Student: Which surface of the target does this nanobody cover?

Tutor: The target is small ribosomal subunit protein bS6 from Alphaproteobacteria. The modelled site takes in one face of a helix, the loop and strand that follow it, and a helical stretch near the C-terminus.

Student: The target sequence is: MPLYEHVLIARQDLSNAQAESLVEHFGTVLSDNGGTLVDSEYWGVKTMAYKIKKNRKGHYAMMRTDAPAPAVQEMERLMRLHDDVMRVMTIKVDAHEDGPSVQMQKRDERRERR

The starting nanobody, numbered sequentially rather than by an antibody scheme, is: QVQLQESGGGLVQPGGSLRLSCAASGFTFGSTSASWVRQAPGEGREWVSTIHWSDGKTRYADSVEGRFTIARDNVKNTLYLLMDSLKSDDTAVYYCARLYSLDEGGIRTYWGQGTQVTVSS

Predicted structure:
């Protein structure tokens, strides 16, 4: 069954918990259509590559999935309709990496001195 | 450290019943839901049912609703699938899966090794 990675960008003014709930919701949509959410990561609020309606930041999350194309298509359709989702990007991959991505390793947890 | 072990599969005639069990060990926190997923020979994986661990809410795929029942036992840390009115289309390897909230944020699915269910006509 095909393997995919998705990056979801949610509007900036959600809480962290609300952004993570979107991922759980869309993982459920995938399951209901015969796919599987393998895992996901929450990357935090990050600057986007260019503006979407004058916004430059959003909640970034990544999903690793194992699903037939129709399940992914339905999940993407619902993501595009969702008021809190600004963008979704999907790539097909040959294999999922085990463990956390580089983005999780870089996530801001260093010192608080400025 | 987290391990899931399915059991209870077997050979059954159409119309028969089975109870699958999935015992978990190494779980200390972070479980949000548990699921059964099946894979028939030559097919992709098919979601069967999900239970939310904390409140017990359940969901079923249309293909099994009314025939299968998902249940949990918090004391034994065990997930069950009660299967009634089995049909040949239910023949598959059945996997338990548990969604687990990670400390750093995100969700990971942990899988068992599977138990074979065969419904022969």
């Amino acid at each position: 069954m095909p393997l995919y990675e998705h990056v979801l960008i949610a509007r900036q003014d959600l809480s962290n918990a609300q952004a993570e709930s979107l991922v759980e919701h869309f993982g459920t949509v995938l399951s209901d259509n015969g796919g599987t959410l393998v895992d996901s990561e929450y990357w935090g609020v990050k600057t986007m590559a260019y503006k979407i309606k004058k916004n430059r930041k959003g909640h970034y999350a990544m999903m690793r999935t194992d699903a037939p194309a129709p399940a992914v298509q339905e999940m993407e359709r619902l993501m595009r309709l969702h008021d809190d989702v600004m963008r979704v990007m999907t790539i097909k991959v040959d294999a999922h990496e085990d463990g956390p991505s580089v983005q999780m390793q870089k996530r801001d947890e260093r010192r608080e001195r400025r | 450290q987290v391990q899931l072990q399915e059991s209870g599969g077997g050979l059954v005639q159409p119309g028969g019943s089975l109870r699958l069990s999935c015992a978990a060990s190494g779980f200390t926190f972070g479980s949000t839901s548990a699921s059964w997923v099946r894979q028939a020979p030559g097919e992709g994986r098919e979601w069967v049912s999900t239970i939310h661990w904390s409140d017990g809410k359940t969901r079923y795929a249309d293909s099994v609703e009314g025939r299968f029942t998902i249940a949990r036992d918090n004391v034994k840390n065990t997930l069950y699938l009660l299967m009634d009115s089995l049909k040949s289309d239910d023949t598959a390897v059945y996997y338990c899966a548990r969604l687990y909230s990670l400390d750093e944020g995100g969700i990971r699915t942990y899988w068992g090794q599977g138990t074979q269910v065969t419904v022969s006509s």

How are its variants compared?

Tutor: Each is made from the running best and ranked against it. The structures, and every verdict on whether a change helps, harms or preserves binding, come from computation rather than measurement.

Student: What about the first step, R59->Y in CDR2 with T109->N in CDR3?

Tutor: The start has no reliable pose, so neither old residue has known contacts. The pair ranks lower. Its placement is also uncertain, and neither change can be singled out.

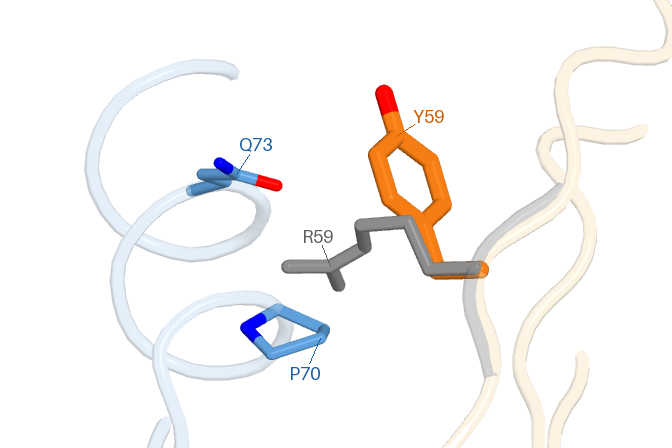
R59->Y near target P70 and Q73, with the old binder laid onto the new pose, the old side chain gray, the new one orange and target residues blue. Dashes in these pictures mark polar contacts in a single prediction; some don't hold up in repeat predictions, and the text doesn't count them.

Student: And T32->Y, in CDR1?

Tutor: T32 likewise has no assignable partner. Predicted affinity falls, with no dependable structure to explain why.

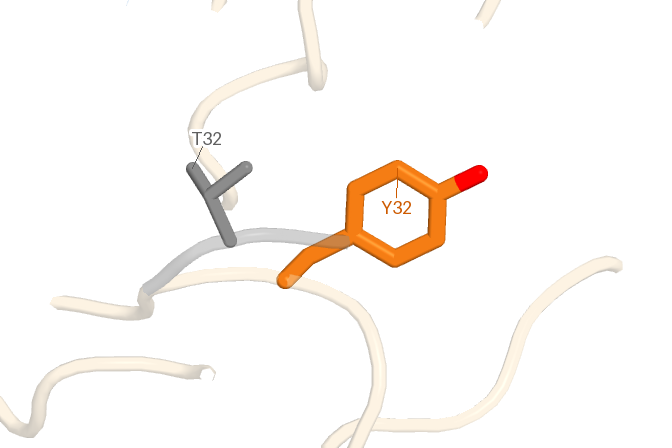
T32->Y, with the old binder laid onto the new pose and no target residue close enough to draw.

Student: What does T109->V do?

Tutor: It swaps a hydroxyl for a methyl in unknown surroundings, and is predicted to weaken binding. The shapes are similar, so the hydroxyl may matter, though no trustworthy pose confirms it.

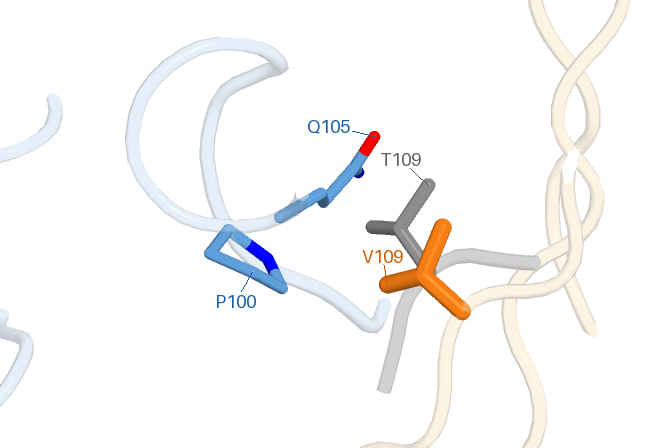
T109->V near target P100 and Q105, with the old binder laid onto the new pose.

Student: And T109->N alone?

Tutor: This keeps the position polar but removes threonine's branch next to the backbone. It ranks lower, again without a settled pose, so the start remains the running best.

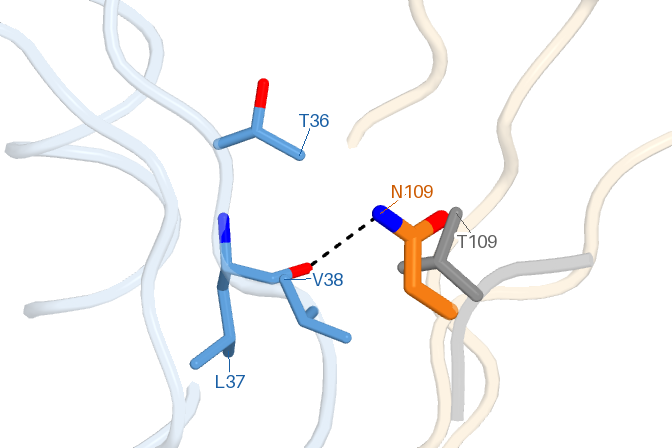
T109->N beside target T36, L37 and V38.

Student: How does G106->Y in CDR3 fare?

Tutor: A glycine with no established contacts becomes a large aromatic. Predicted affinity rises, and this becomes the running best. There is now a credible pose, with Y106 resting against target E41, P100 and M104 and hydrogen bonding to target D108. That added surface may help seat the loop.

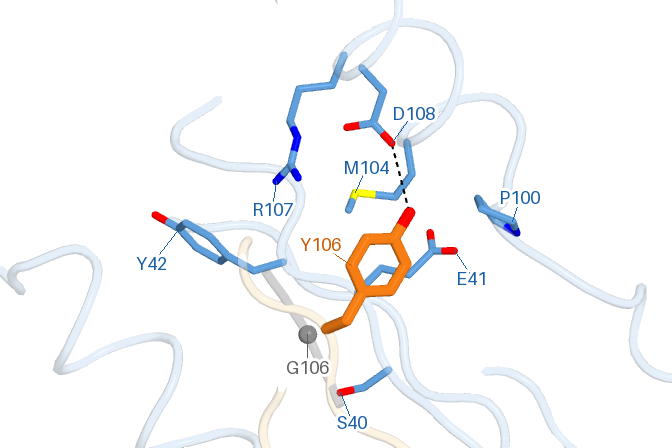
G106->Y among target E41, P100, M104 and D108.

Student: What about H52->R in CDR2?

Tutor: H52 lies against target T28 and hydrogen bonds to target D32. The ranking is about unchanged, and histidine stays. Arginine finds no lasting partner, which suggests that the histidine's contacts are dispensable in this design.

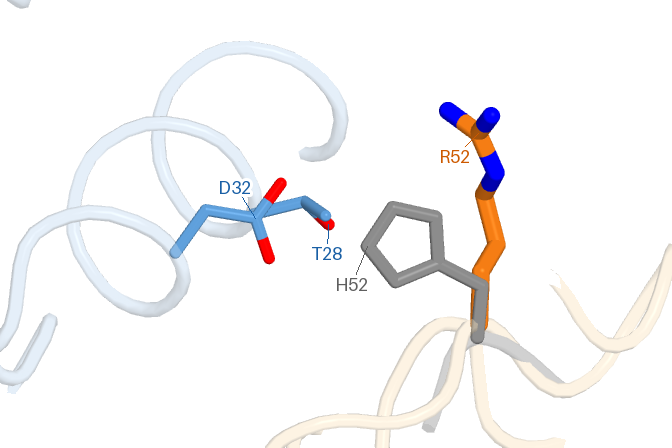
H52->R beside target T28 and D32.

Student: What does T32->Y do with Y106 present?

Tutor: Here binder T32 sits against E24 on the target helix. The variant is predicted to bind far more weakly, and can no longer be placed reliably. The ring may be too bulky for that spot.

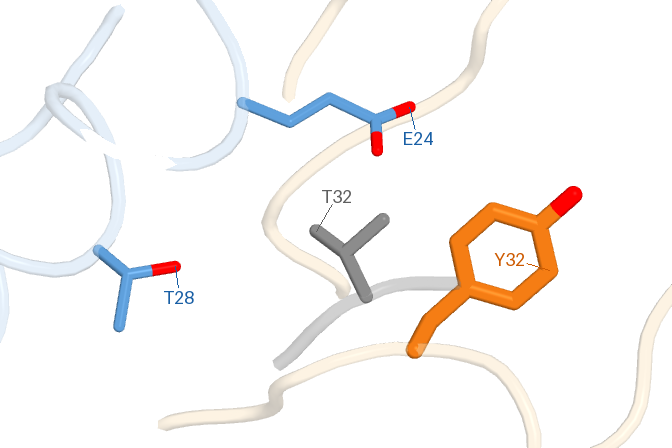
T32->Y beside target E24 and T28.

Student: And G105->S in CDR3?

Tutor: G105 shares a main-chain hydrogen bond with target Y42. Serine ranks lower. It keeps that bond and adds one to target R107, but binder E104 loses its salt bridge and backbone hydrogen bond to that arginine. Binder R59 also trades its salt bridge with target D32 for a bond to that residue's backbone. The lost charge pairs probably outweigh the gains.

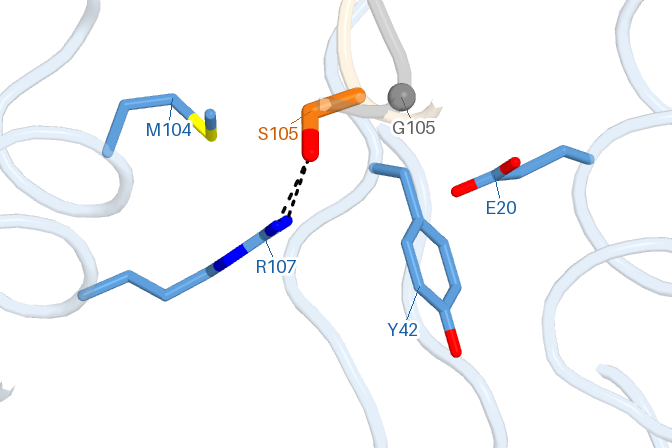
G105->S near target Y42, M104 and R107.

Student: What happens with S101->K in the same loop?

Tutor: S101 hydrogen bonds to target E24. The change is predicted to strengthen binding and is carried forward. Lysine forms a salt bridge with E24, and its positive charge likely suits the carboxylate better than a neutral hydroxyl does.

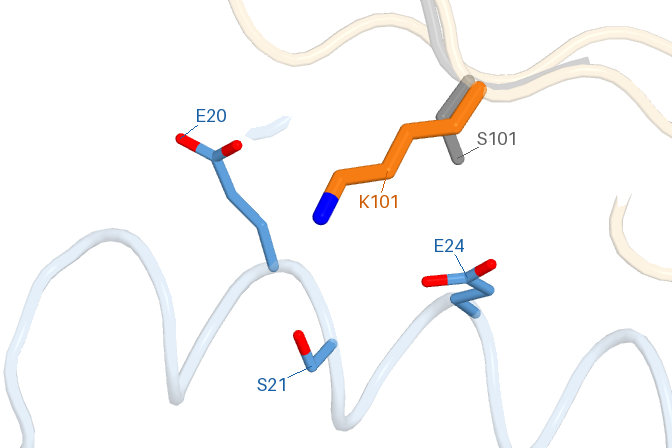
S101->K near target E20, S21 and E24.

Student: And the binder's I107->N?

Tutor: This CDR3 isoleucine touches target V23 and E24, while its backbone pairs with that of target S40. Predicted affinity holds about level, so the running best stands. Asparagine keeps the pairing and adds a hydrogen bond to S40, but gives up the packing. Binder R108 gains a salt bridge with target D98, while binder E104 loses one with target R107. These trades seem to cancel.

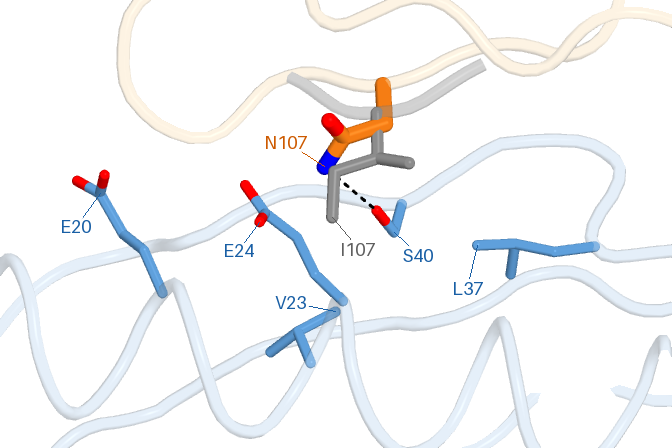
I107->N near target V23, E24 and S40.

Student: What if I107->N comes together with Y106->G?

Tutor: Beforehand, Y106 leans on target E41 and M104, and I107 has the contacts just described. The pair ranks higher and becomes the running best. G106 only grazes target S40 and E41, while N107 meets target L37 and hydrogen bonds to S40 through both backbone and side chain. The backbone bonds from binder E104 to target R107 and from binder G105 to target Y42 disappear.

Tyrosine is favored earlier beside isoleucine, and asparagine alone makes little difference, so the positions appear coupled. Glycine's flexibility may let the asparagine settle against the strand.

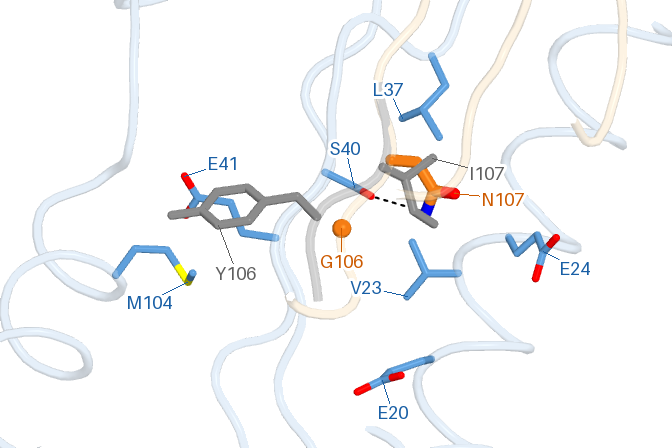
Y106->G and I107->N near target L37, S40, E41 and M104.

Student: How about L99->T with R108->Y, both in CDR3?

Tutor: L99 contacts target G27 and L37, spanning helix and strand, and R108 lies against target D39. Predicted affinity falls sharply, and no reliable pose remains. Losing the hydrophobic contact, the positive charge or both could be responsible, but this step cannot separate them.

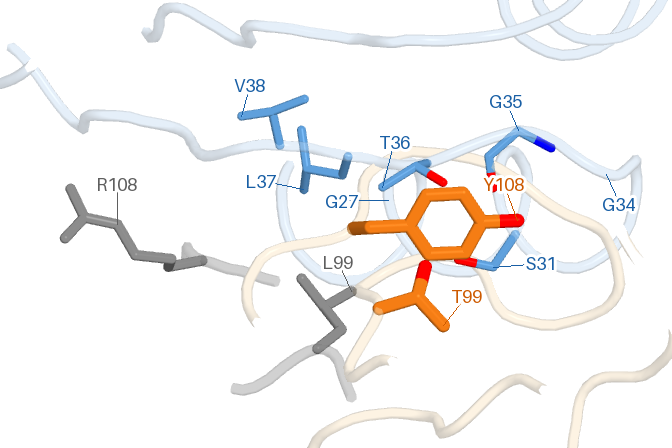
L99->T and R108->Y laid onto the earlier design's pose, near target G27, S31, L37 and V38.

Student: And T32->Y with the present CDR3?

Tutor: T32 still touches target E24. The variant ranks far lower, and its placement becomes uncertain. Tyrosine is thus disfavored in three backgrounds, which points to a problem at the position itself.

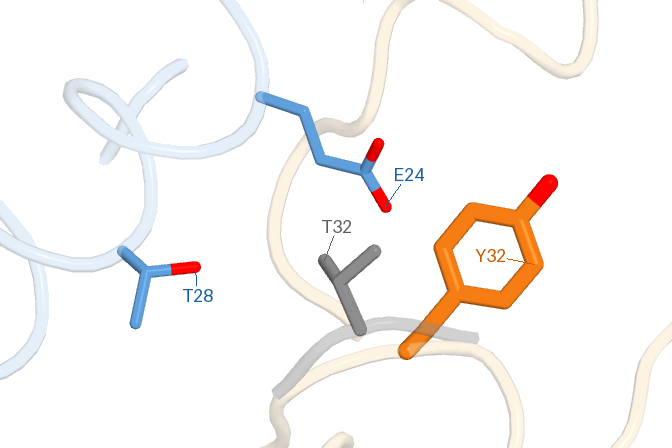
T32->Y laid onto the earlier design's pose, beside target E24 and T28.

Student: What about T32->R?

Tutor: This puts a positive charge where threonine meets target E24. The design is predicted to bind more weakly, although arginine keeps the contact and adds a salt bridge to E24. The contacts don't explain that, but together with tyrosine it suggests that a small side chain fits best.

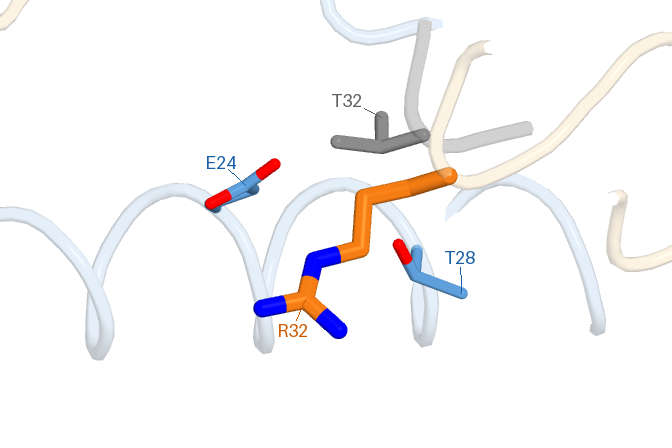
T32->R beside target E24 and T28.

Student: What does R108->E do?

Tutor: It reverses the charge of the binder residue resting on target D39. This is predicted to weaken binding greatly, and leaves no dependable pose. Repulsion between the two carboxylates is a plausible cause, and the earlier pair containing R108->Y also fits a preference for positive charge.

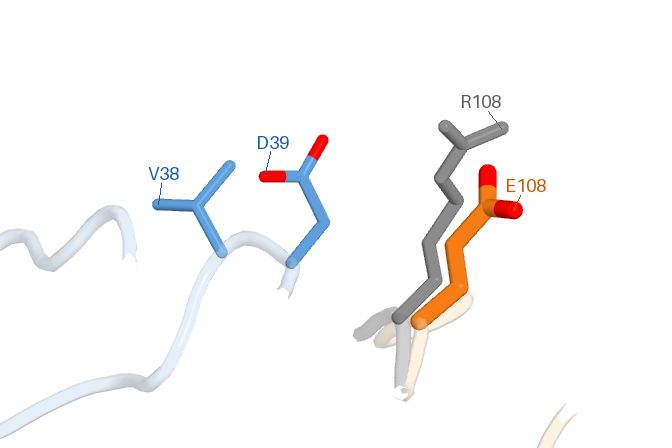
R108->E beside target V38 and D39.

Student: And T109->N on this running best?

Tutor: T109 nestles against target T36, hydrogen bonds to the backbone of target L37, and pairs its main chain with target V38. Asparagine ranks far lower. Both bonds survive, but the packing shifts from T36 to V38, and binder E104 regains its backbone bond to target R107. Those modest differences hardly explain so large a drop. Since valine also ranks lower in the starting design, the position may need threonine's branched shape and hydroxyl together.

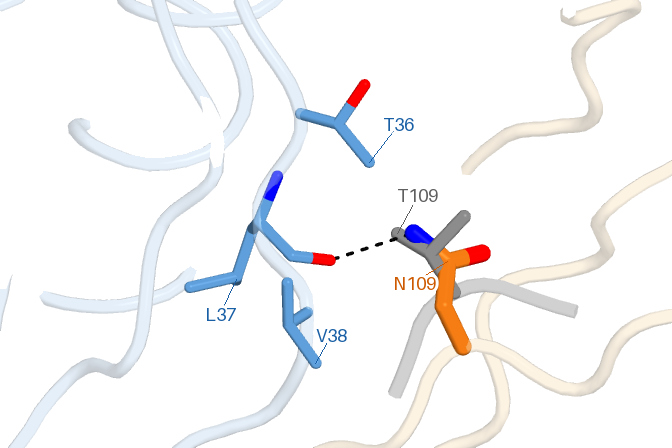
T109->N against target T36, L37 and V38.

Student: How does S33->T in CDR1 fare?

Tutor: S33 only brushes target T28 and S31. The variant is predicted to bind more tightly and becomes the running best. T33 fits against both residues and hydrogen bonds to S31. Its extra methyl probably fills a small gap and helps orient the hydroxyl.

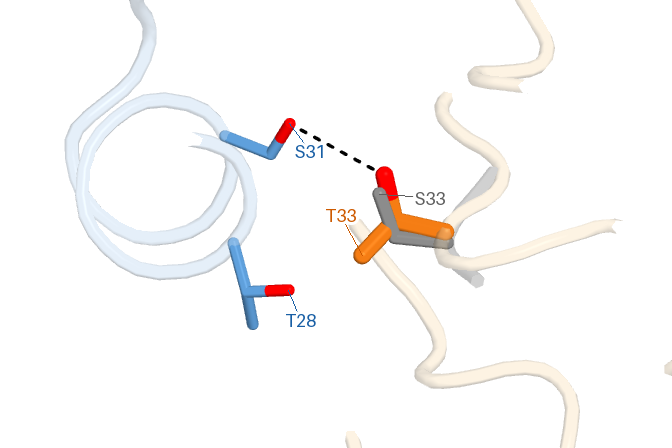
S33->T beside target T28 and S31.

Student: What about the binder's E104->W with N107->K?

Tutor: The backbone of E104 bonds to target R107, while binder N107 engages target L37 and S40. Predicted affinity falls steeply, and the binder cannot be placed with confidence. Tryptophan's bulk or the loss of asparagine's bond to S40 might unsettle the loop, but neither change is isolated.

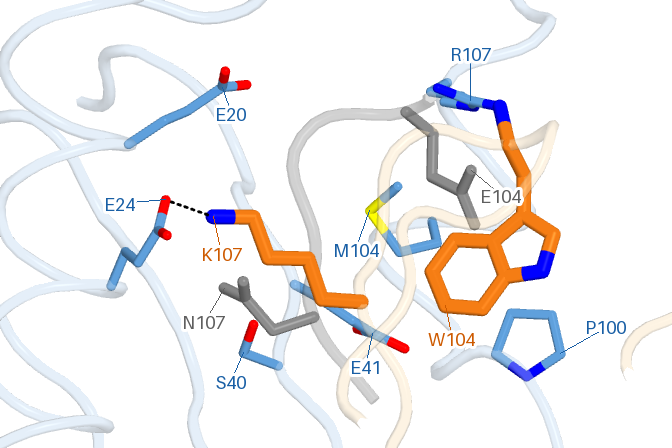
E104->W and N107->K near target E24, S40, M104 and R107.

Student: And N107->Y?

Tutor: Starting from those same contacts with target L37 and S40, predicted binding is about unchanged, so asparagine stays. Tyrosine keeps the backbone bonds to S40 and reaches the target helix, touching V23 and E24 and hydrogen bonding to E24 and the backbone of E20. Binder G106 gains a backbone bond to target E20 too. However, the salt bridges from binder K101 to target E24 and from binder R108 to target D39 are lost, which may offset the gains.

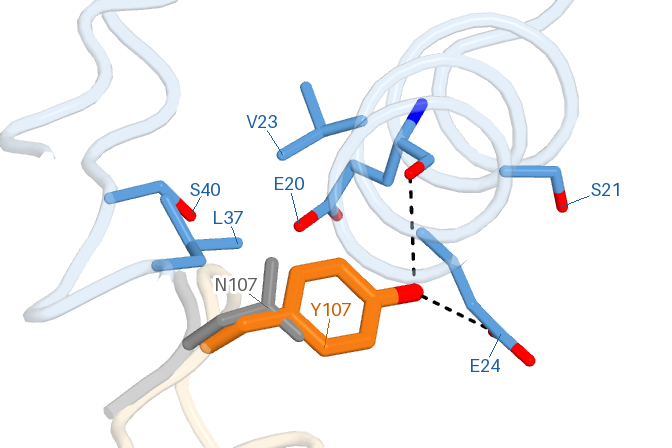
N107->Y near target E20, V23, E24 and S40.

Student: Which design is best overall?

Tutor: The one carrying S33->T, S101->K and I107->N, with position 106 back at glycine. It ranks far higher than the start and has a confidently predicted interface. Its sequence is: QVQLQESGGGLVQPGGSLRLSCAASGFTFGSTTASWVRQAPGEGREWVSTIHWSDGKTRYADSVEGRFTIARDNVKNTLYLLMDSLKSDDTAVYYCARLYKLDEGGNRTYWGQGTQVTVSS

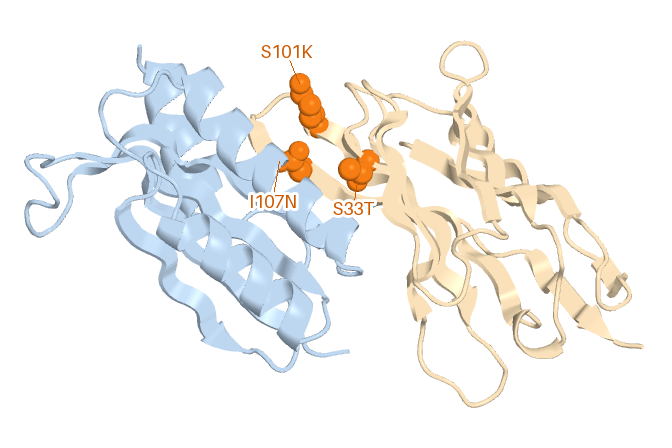
The whole final complex, with the target pale blue, the binder pale orange and side chains that differ from the start as orange spheres.

Student: So what does this target want from a binder?

Tutor: The predictions favor a CDR3 that pairs its backbone with the target strand, through binder 107 at S40 and binder 109 at V38. Threonine is preferred at 109, while 107 accepts asparagine or tyrosine beside a glycine at 106. They also favor positive side chains facing target acids, K101 at E24 and R108 at D39, with hydrophobic L99 lying between target G27 and L37.

Along the helix, small threonines suit binder positions 32 and 33. Binder T50 bonds to target S31, and H52 and R59 engage target D32, though H52 appears replaceable. The framework adds W47 against target D32 and G34, and W111 against target T36.

The predictions disfavor large residues at binder 32, serine at 105, an acid at 108, and asparagine or valine at 109. They also caution against adding a hydrogen bond or salt bridge without checking what it displaces.